A binder for this site on the molybdopterin synthase catalytic subunit from Perkinsus has to satisfy several kinds of chemistry at once. Methionine and tryptophan side chains offer nonpolar surface, but they lie among lysines and glutamates, beside backbone groups that are costly to bury without hydrogen-bond partners. The binder here is an 81-residue miniprotein that meets the site with a β-sheet. All structures are computed, and each verdict on binding is a prediction from the modeled interface, not a measurement.

Target sequence: MDASSIHISLTHSPLDASAAVEFVTTASGGRAGGVSSFVGVTRRDEGSWKGERVEYLVYEAHESMAEKKMLEIVTTLAAPARHPVLAVYASHRLGRVNVGEASIIITAASVHRRAAIDFVSEAIDLLKAEVPVWKKEVYVSEEGEPSSGLWKENAEWRPDRLGTRTKP

Starting binder sequence: MKAKLIKRSKDEGIDKILFEFENGSVLFSSFDRDDPNKVYAVYLLLPSGEIVTKTEETKEKFAAAHAEGIEDLRKAVEEVL

Modelled complex:
């Protein structure tokens, strides 16, 4: 699979699942019989704070590192001995992602369905584990006003468990 | 060499950290929240733009450092450089 069959992007624009499917189908040159896609979507109950619900997420990345690692992961997984896919589209949205909007799309095409399905399944796990992308949860109270939420990072972040500042 | 914690988050049982070093290098590391010896990734971005990735050997060196703190992470980076 060559570079013209891979799309990797980090974007502040809304993601387009139809464009992802069209890309991999076109880049497959009529050889694809299966297309598989994973779309990660912000859920209303995403957050961890009681009495509040997530209004939106904010995604941040180390963009040059994240793009390079996404390409490395995709290229490694697409090796013919692992997953003989014909084309791959992977895009992560940065900035504000509202409830019901997509934060990530991973789409792959293959001659028969199994390779695309297995590729996407493994790829999402690796991308979540290995790519330097972070999310911040922004909450709204049940009255609809932002509380302290925009500025809460993941709820259990505590610097006192890592680094020299953890002193009795 | 001095280092500064830039970002840390925990999500879906994965802890992710980003450190910036005074020479311009950037370390990204991810590991299991409940088992810091289970390291998913360690990436070192050099000032040149090159990413140094040493998956198994580097993961072992960084596993203990995740439990001990920023100073041990700094030492682990210096050993790779």
């Amino acid at each position: 699979m060559d570079a013209s069959s891979i799309h990797i992007s980090l974007t502040h624009s809304p993601l387009d699942a139809s464009a992802a499917v069209e890309f991999v189908t076109t880049a497959s040159g009529g050889r694809a019989g299966g297309v598989s896609s994973f779309v990660g979507v912000t859920r209303r109950d995403e957050g961890s704070w009681k009495g509040e619900r997530v209004e939106y997420l904010v995604y941040e990345a180390h963009e040059s590192m994240a793009e390079k690692k996404m390409l490395e992961i995709v290229t490694t997984l697409a090796a013919p001995a692992r997953h003989p896919v014909l084309a791959v589209y992977a895009s992560h949205r940065l900035g504000r992602v509202n409830v019901g909007e997509a934060s990530i799309i991973i789409t792959a095409a293959s001659v028969h369905r199994r390779a695309a399905i297995d590729f996407v399944s493994e790829a999402i796990d690796l991308l979540k584990a290995e790519v330097p992308v972070w999310k911040k949860e922004v909450y709204v109270s049940e009255e609809g006003e932002p509380s302290s939420g925009l500025w809460k990072e993941n709820a259990e972040w505590r610097p006192d468990r890592l680094g020299t500042r953890t002193k009795p | 060499m001095k280092a500064k914690l830039i970002k840390r988050s925990k999500d879906e049982g994965i802890d992710k950290i980003l450190f910036e070093f005074e020479n311009g290098s950037v370390l990204f590391s991810s590991f299991d929240r409940d088992d810091p010896n289970k390291v998913y990734a360690v990436y070192l971005l050099l000032p040149s733009g090159e990413i140094v990735t040493k998956t198994e050997e580097t993961k072992e060196k960084f596993a203990a450092a995740h439990a001990e703190g920023i100073e041990d992470l700094r030492k682990a980076v210096e050993e790779v450089l």

In the starting model, our first baseline, binder L18 and F28 rest on target W134, while binder V26, Y43 and I51 cover target M65. Binder K16, S30 and Y43 hydrogen-bond to the target backbone between K128 and V133. Binder K7, D11 and E12 form salt bridges with target E60, K135 and K128, respectively.

With A41Y, in the binder's strand 4, the modeled complex seems more loosely bound. The alanine sits against target E130, whereas the tyrosine variant cannot be placed reliably. An aromatic ring may need more room than this spot offers, and the baseline keeps its alanine.

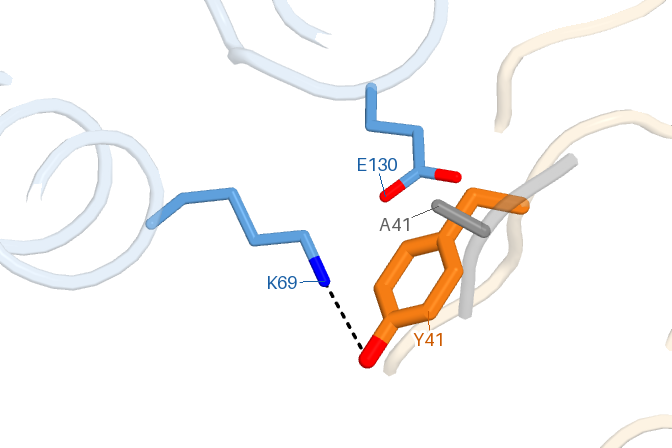
A41Y near target K69 and E130, with the old side chain in gray, the new one in orange and target residues in blue. Each close-up shows one of several predicted models, with close polar atoms joined by dashes; the text follows the consensus of the predictions, so the two can differ.

S30Y, applied to strand 3, is predicted to yield a much looser binder. The serine hydrogen-bonds to the backbone of target A129, and the variant has no trustworthy binding geometry. Tyrosine also carries a hydroxyl, but probably too far out to make the same bond.

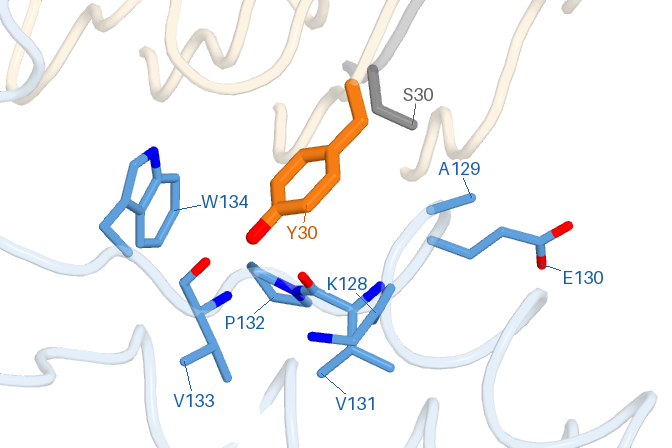
S30Y laid onto the earlier design's pose, beside target residues K128 through W134.

Predicted binding after V42P, in strand 4, is far worse than the baseline's. The valine has no persistent target contact, and the variant finds no convincing placement. Proline lacks an amide hydrogen and fits poorly within a strand, so I suspect damage to the sheet itself.

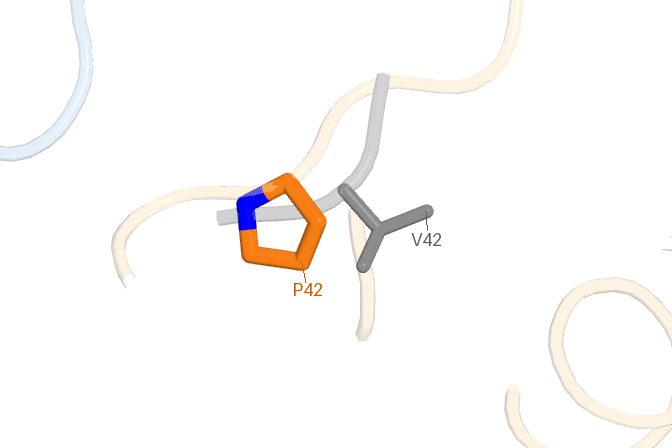
V42P laid onto the earlier design's pose, with no target residue close enough to draw.

The I70R variant, altered in helix 2, is expected to bind about as well as the baseline. The binder shifts, but neither side chain engages the target consistently, which may be why the added charge matters so little. The mutation is not kept.

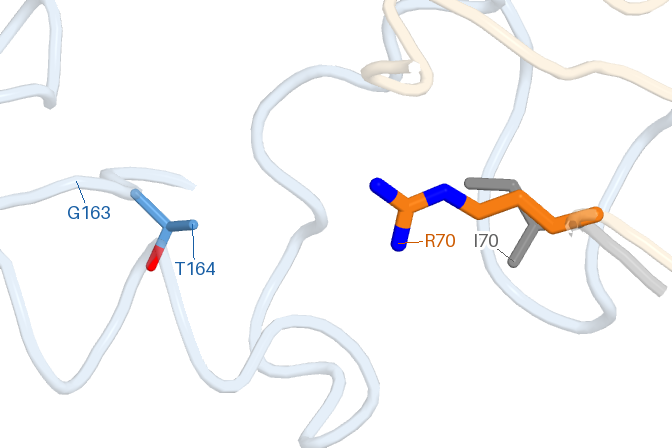
I70R with target G163 and T164.

With I14M, in strand 2, the modeled complex seems just as tightly bound. Isoleucine lies against target A129, while methionine meets target W151 in a different binding arrangement. Trading one nonpolar contact for another brings no apparent advantage, and the baseline stands.

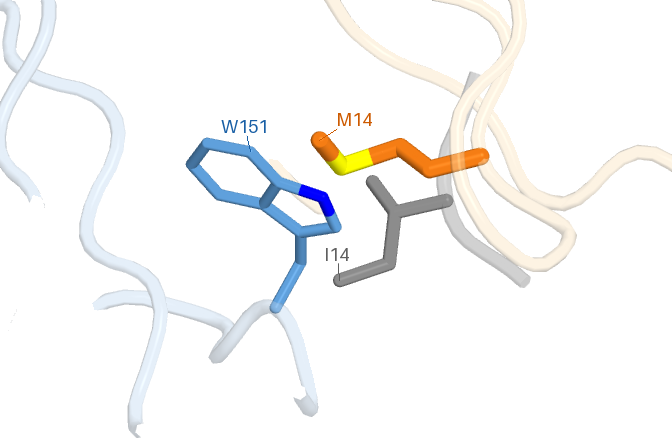
I14M and target W151, with the old binder laid onto the new pose.

I14R, at the same position, yields a binder computed to be equivalent to the baseline. Arginine keeps the contact with target A129 and reaches K128. Elsewhere, binder L18 picks up target H62, and the backbone of binder G49 hydrogen-bonds to target K68. Placing a positive charge beside a lysine may offset these additions, and isoleucine stays.

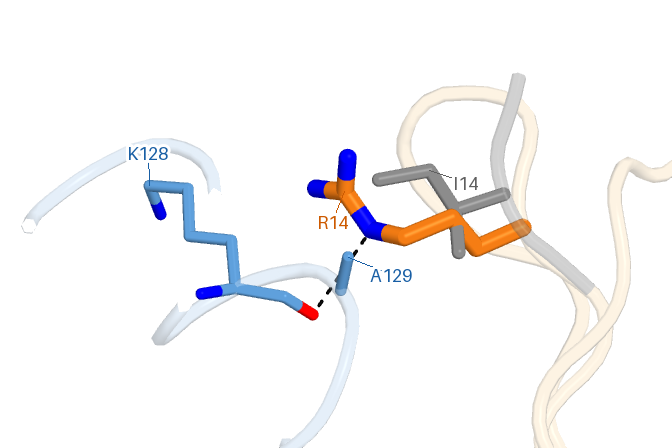
I14R with target K128 and A129.

Predicted binding after I51L, in strand 5, is better than the baseline's. Isoleucine touches M65 and K68 on a target helix, and leucine extends that contact to K69. Moving the branch one carbon outward plausibly fits better against the methionine and the aliphatic stems of the lysines. This variant becomes the baseline.

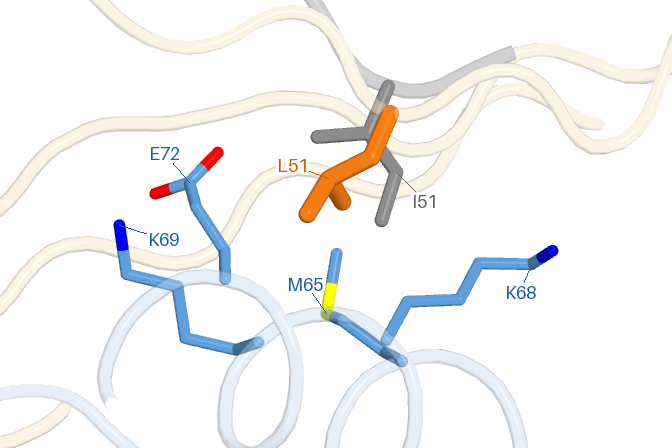
I51L with target M65, K68, K69 and E72.

The L27I variant, changed in strand 3, is predicted to bind the target better. Neither residue holds a steady contact with the target, so the interface offers no direct explanation. Isoleucine's preference for strands, or its fit within the binder, may contribute. The baseline now carries L27I/I51L.

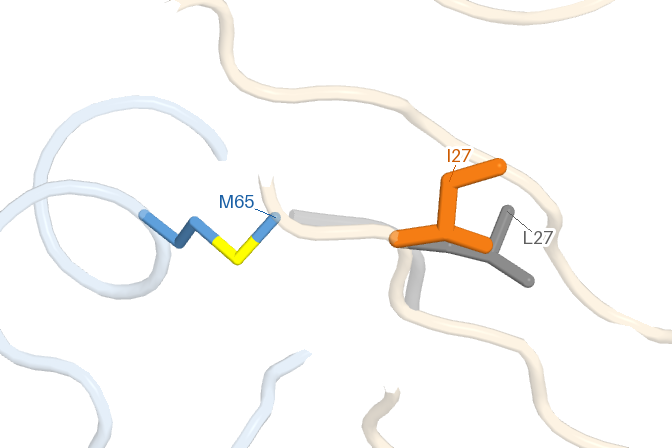
L27I with target M65.

With I6N, in strand 1, the modeled complex seems far more loosely bound. Isoleucine only grazes target N154, and asparagine loses even that as the binder shifts. So slight a contact hardly accounts for the drop, and the polar amide more likely weakens the binder's own packing.

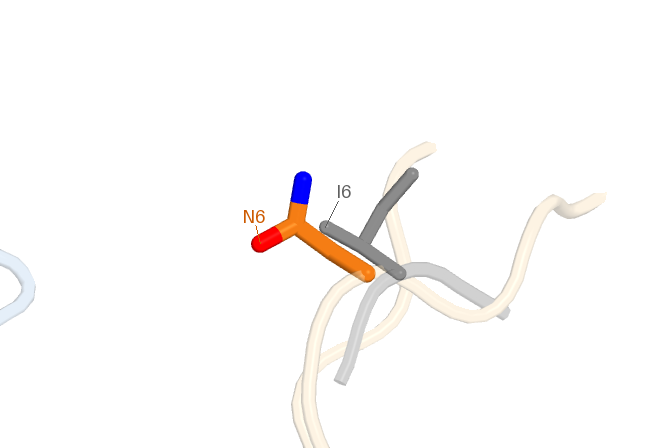
I6N with the old binder laid onto the new pose and no target residue close enough to draw.

R8Q, also in strand 1, is predicted to yield a looser binder. The arginine, which began against target W157, rests on target A155 in the current baseline. Glutamine settles on W157 in a shifted pose, a contact that apparently cannot make up for arginine's reach or charged head.

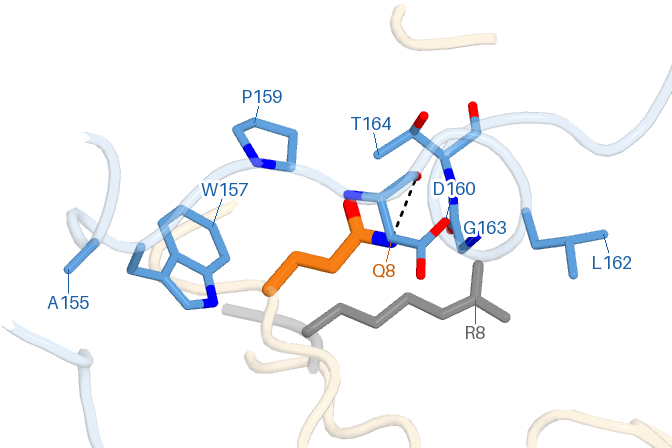
R8Q with nearby target residues including A155, W157 and P159.

Computed binding after L5V, on the same strand, is far worse than the baseline's. Leucine brushes target A155, and valine has no lasting contact. As the binder moves, its K7 gains packing against target E60 while its D11 loses packing against target K135. The shorter side chain may change how the whole strand is seated.

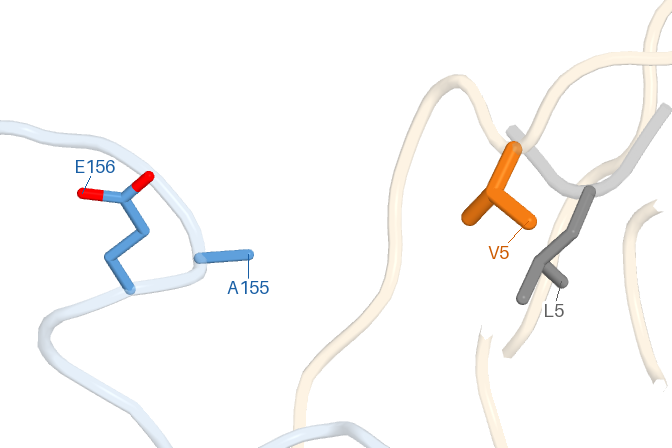
L5V with target A155 and E156.

The L51Y variant is predicted to bind the target worse. In this round both side chains lie against target M65 and K68, but the pose moves and binder I14 gains contact with target K128. The rigid ring may fit this helix only by displacing the binder, so leucine is retained.

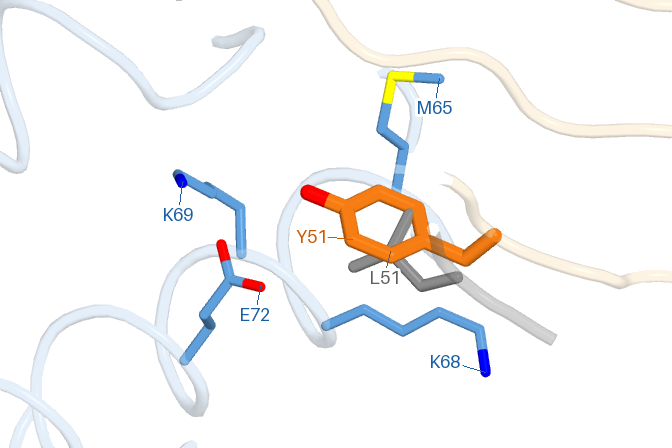
L51Y with target M65, K68, K69 and E72.

With A41K, the modeled complex seems more loosely bound. Lysine touches target E130 as alanine does, but no salt bridge appears despite the opposite charges. The binder shifts, its K7 gaining packing against target E60 and its F28 losing target V131. Together with A41Y, this suggests that small size is what matters here.

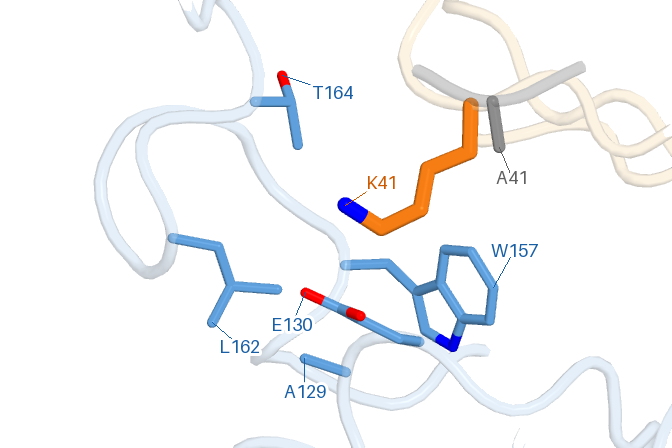
A41K with target residues including A129, E130 and W157, the old binder laid onto the new pose.

L18H, applied to strand 2, is expected to yield a much looser binder. Leucine spans target H62 and W134, whereas histidine keeps only W134. In the shifted pose, binder V26 and F28 come off target M65, and binder K16 loses its hydrogen bond to the backbone of target V133. A polar ring seems to unsettle the whole nonpolar cluster.

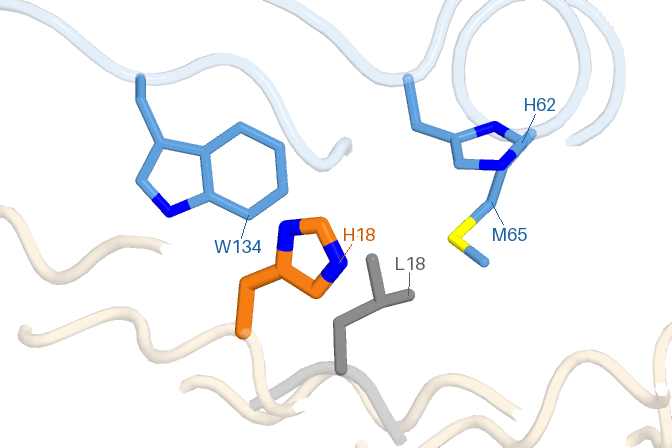
L18H with target H62, M65 and W134.

Predicted binding after R8K is far worse than the baseline's. Arginine's packing against target A155 gives way to glancing contacts with target W134, E153, W157 and R158. Lysine preserves the charge yet fares badly, so the flat guanidinium group and its hydrogen-bonding geometry probably count for more than charge alone.

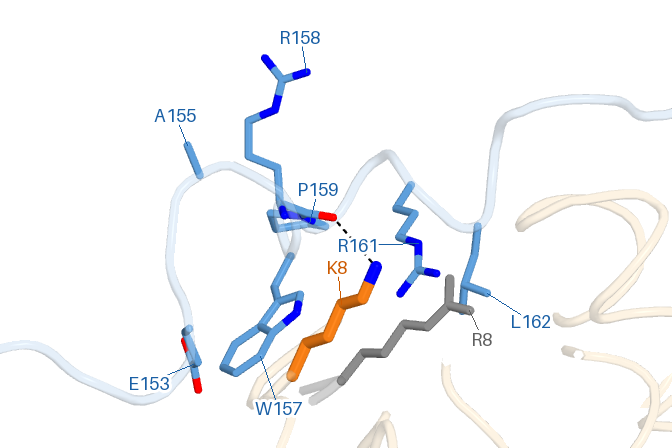
R8K with target residues including E153, A155, W157 and R158.

The R8N variant is predicted to bind the target far worse. Arginine leans on target A155, but the asparagine complex is too uncertain for its contacts to be read. Asparagine has neither the length nor the guanidinium group, which fits the inference from glutamine and lysine. The baseline remains L27I/I51L.

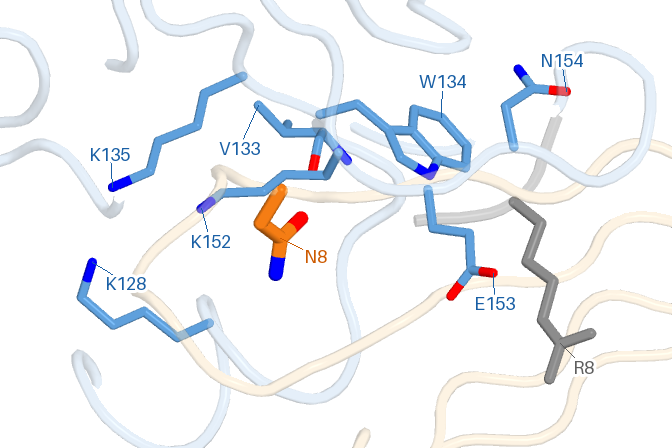
R8N laid onto the earlier design's pose, with target residues including W134, K135, E153 and N154.

With I27V, the modeled complex seems more loosely bound. Valine skims target M65, where isoleucine has no regular contact. The pose shifts, and although binder K7 gains packing against target E60, binder D11 and E12 lose their salt bridges to target K135 and K128. Valine is also β-branched, so branching alone seems insufficient, and isoleucine's extra carbon may help support the sheet.

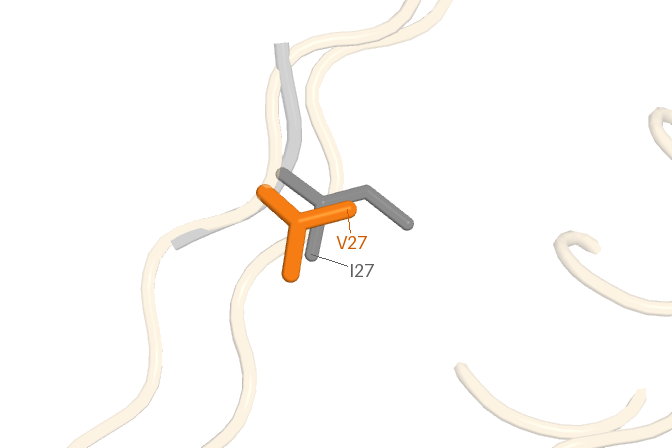
I27V with the old binder laid onto the new pose and no target residue near enough to draw.

S9G, in strand 1, is predicted to yield a much tighter binder, and it is carried forward. Serine hydrogen-bonds to target W134, while glycine only brushes target W134 and E156 as the pose shifts. Those local contacts do not explain the gain. Removing the side chain, or freeing the backbone, may let the surrounding sheet settle better around the tryptophan.

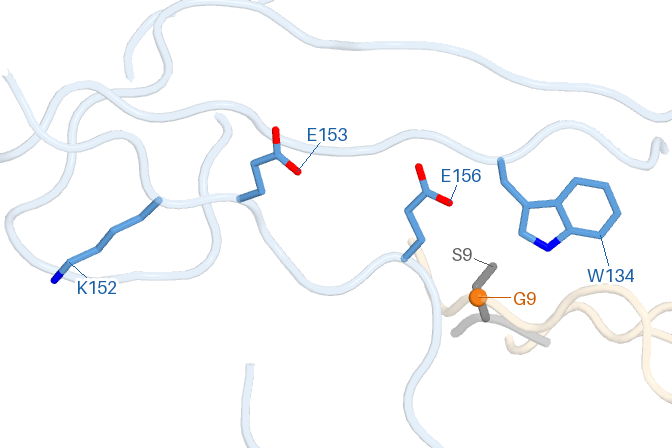
S9G with target W134, K152, E153 and E156.

The best design of the series is therefore S9G/L27I/I51L. It is predicted to bind far better than the starting design, and its interface is modeled with confidence.

Final binder sequence: MKAKLIKRGKDEGIDKILFEFENGSVIFSSFDRDDPNKVYAVYLLLPSGELVTKTEETKEKFAAAHAEGIEDLRKAVEEVL

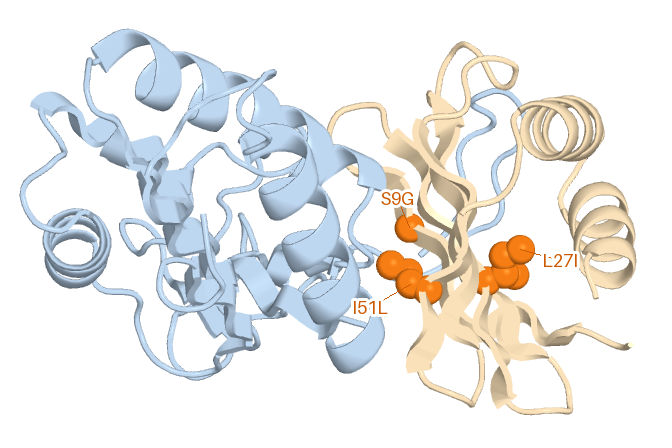
The whole final complex, with the target in pale blue, the binder in pale orange and the side chains that differ from the start as orange spheres.

For this target, the predictions favor a sheet with a nonpolar center. Binder L18, V26 and F28 together cover target H62, M65, P132 and W134, while binder Y43, L45 and L51 line the target helix bearing M65, K68 and K69. Leucine is preferred to histidine at binder position 18, and to isoleucine or tyrosine at 51. Around this center, binder K16, S30 and Y43 hydrogen-bond to the target backbone, and binder K7, D11 and E12 pair with target E60, K135 and K128. Of these polar residues only S30 is varied, so the case for the others rests on their modeled contacts.

The predictions also favor small side chains at binder positions 9, 30 and 41 (glycine, serine and alanine, respectively) and specifically arginine at 8. They reward keeping binder L5, I6, I27 and V42, hydrophobic residues that have little contact with the target and probably support the fold. Binder positions 14 and 70 accept the substitutions tried without gain. What they disfavor is bulk facing target A129 and E130, a polar residue in the nonpolar center, proline within the sheet, and shorter or more polar replacements for the supporting residues.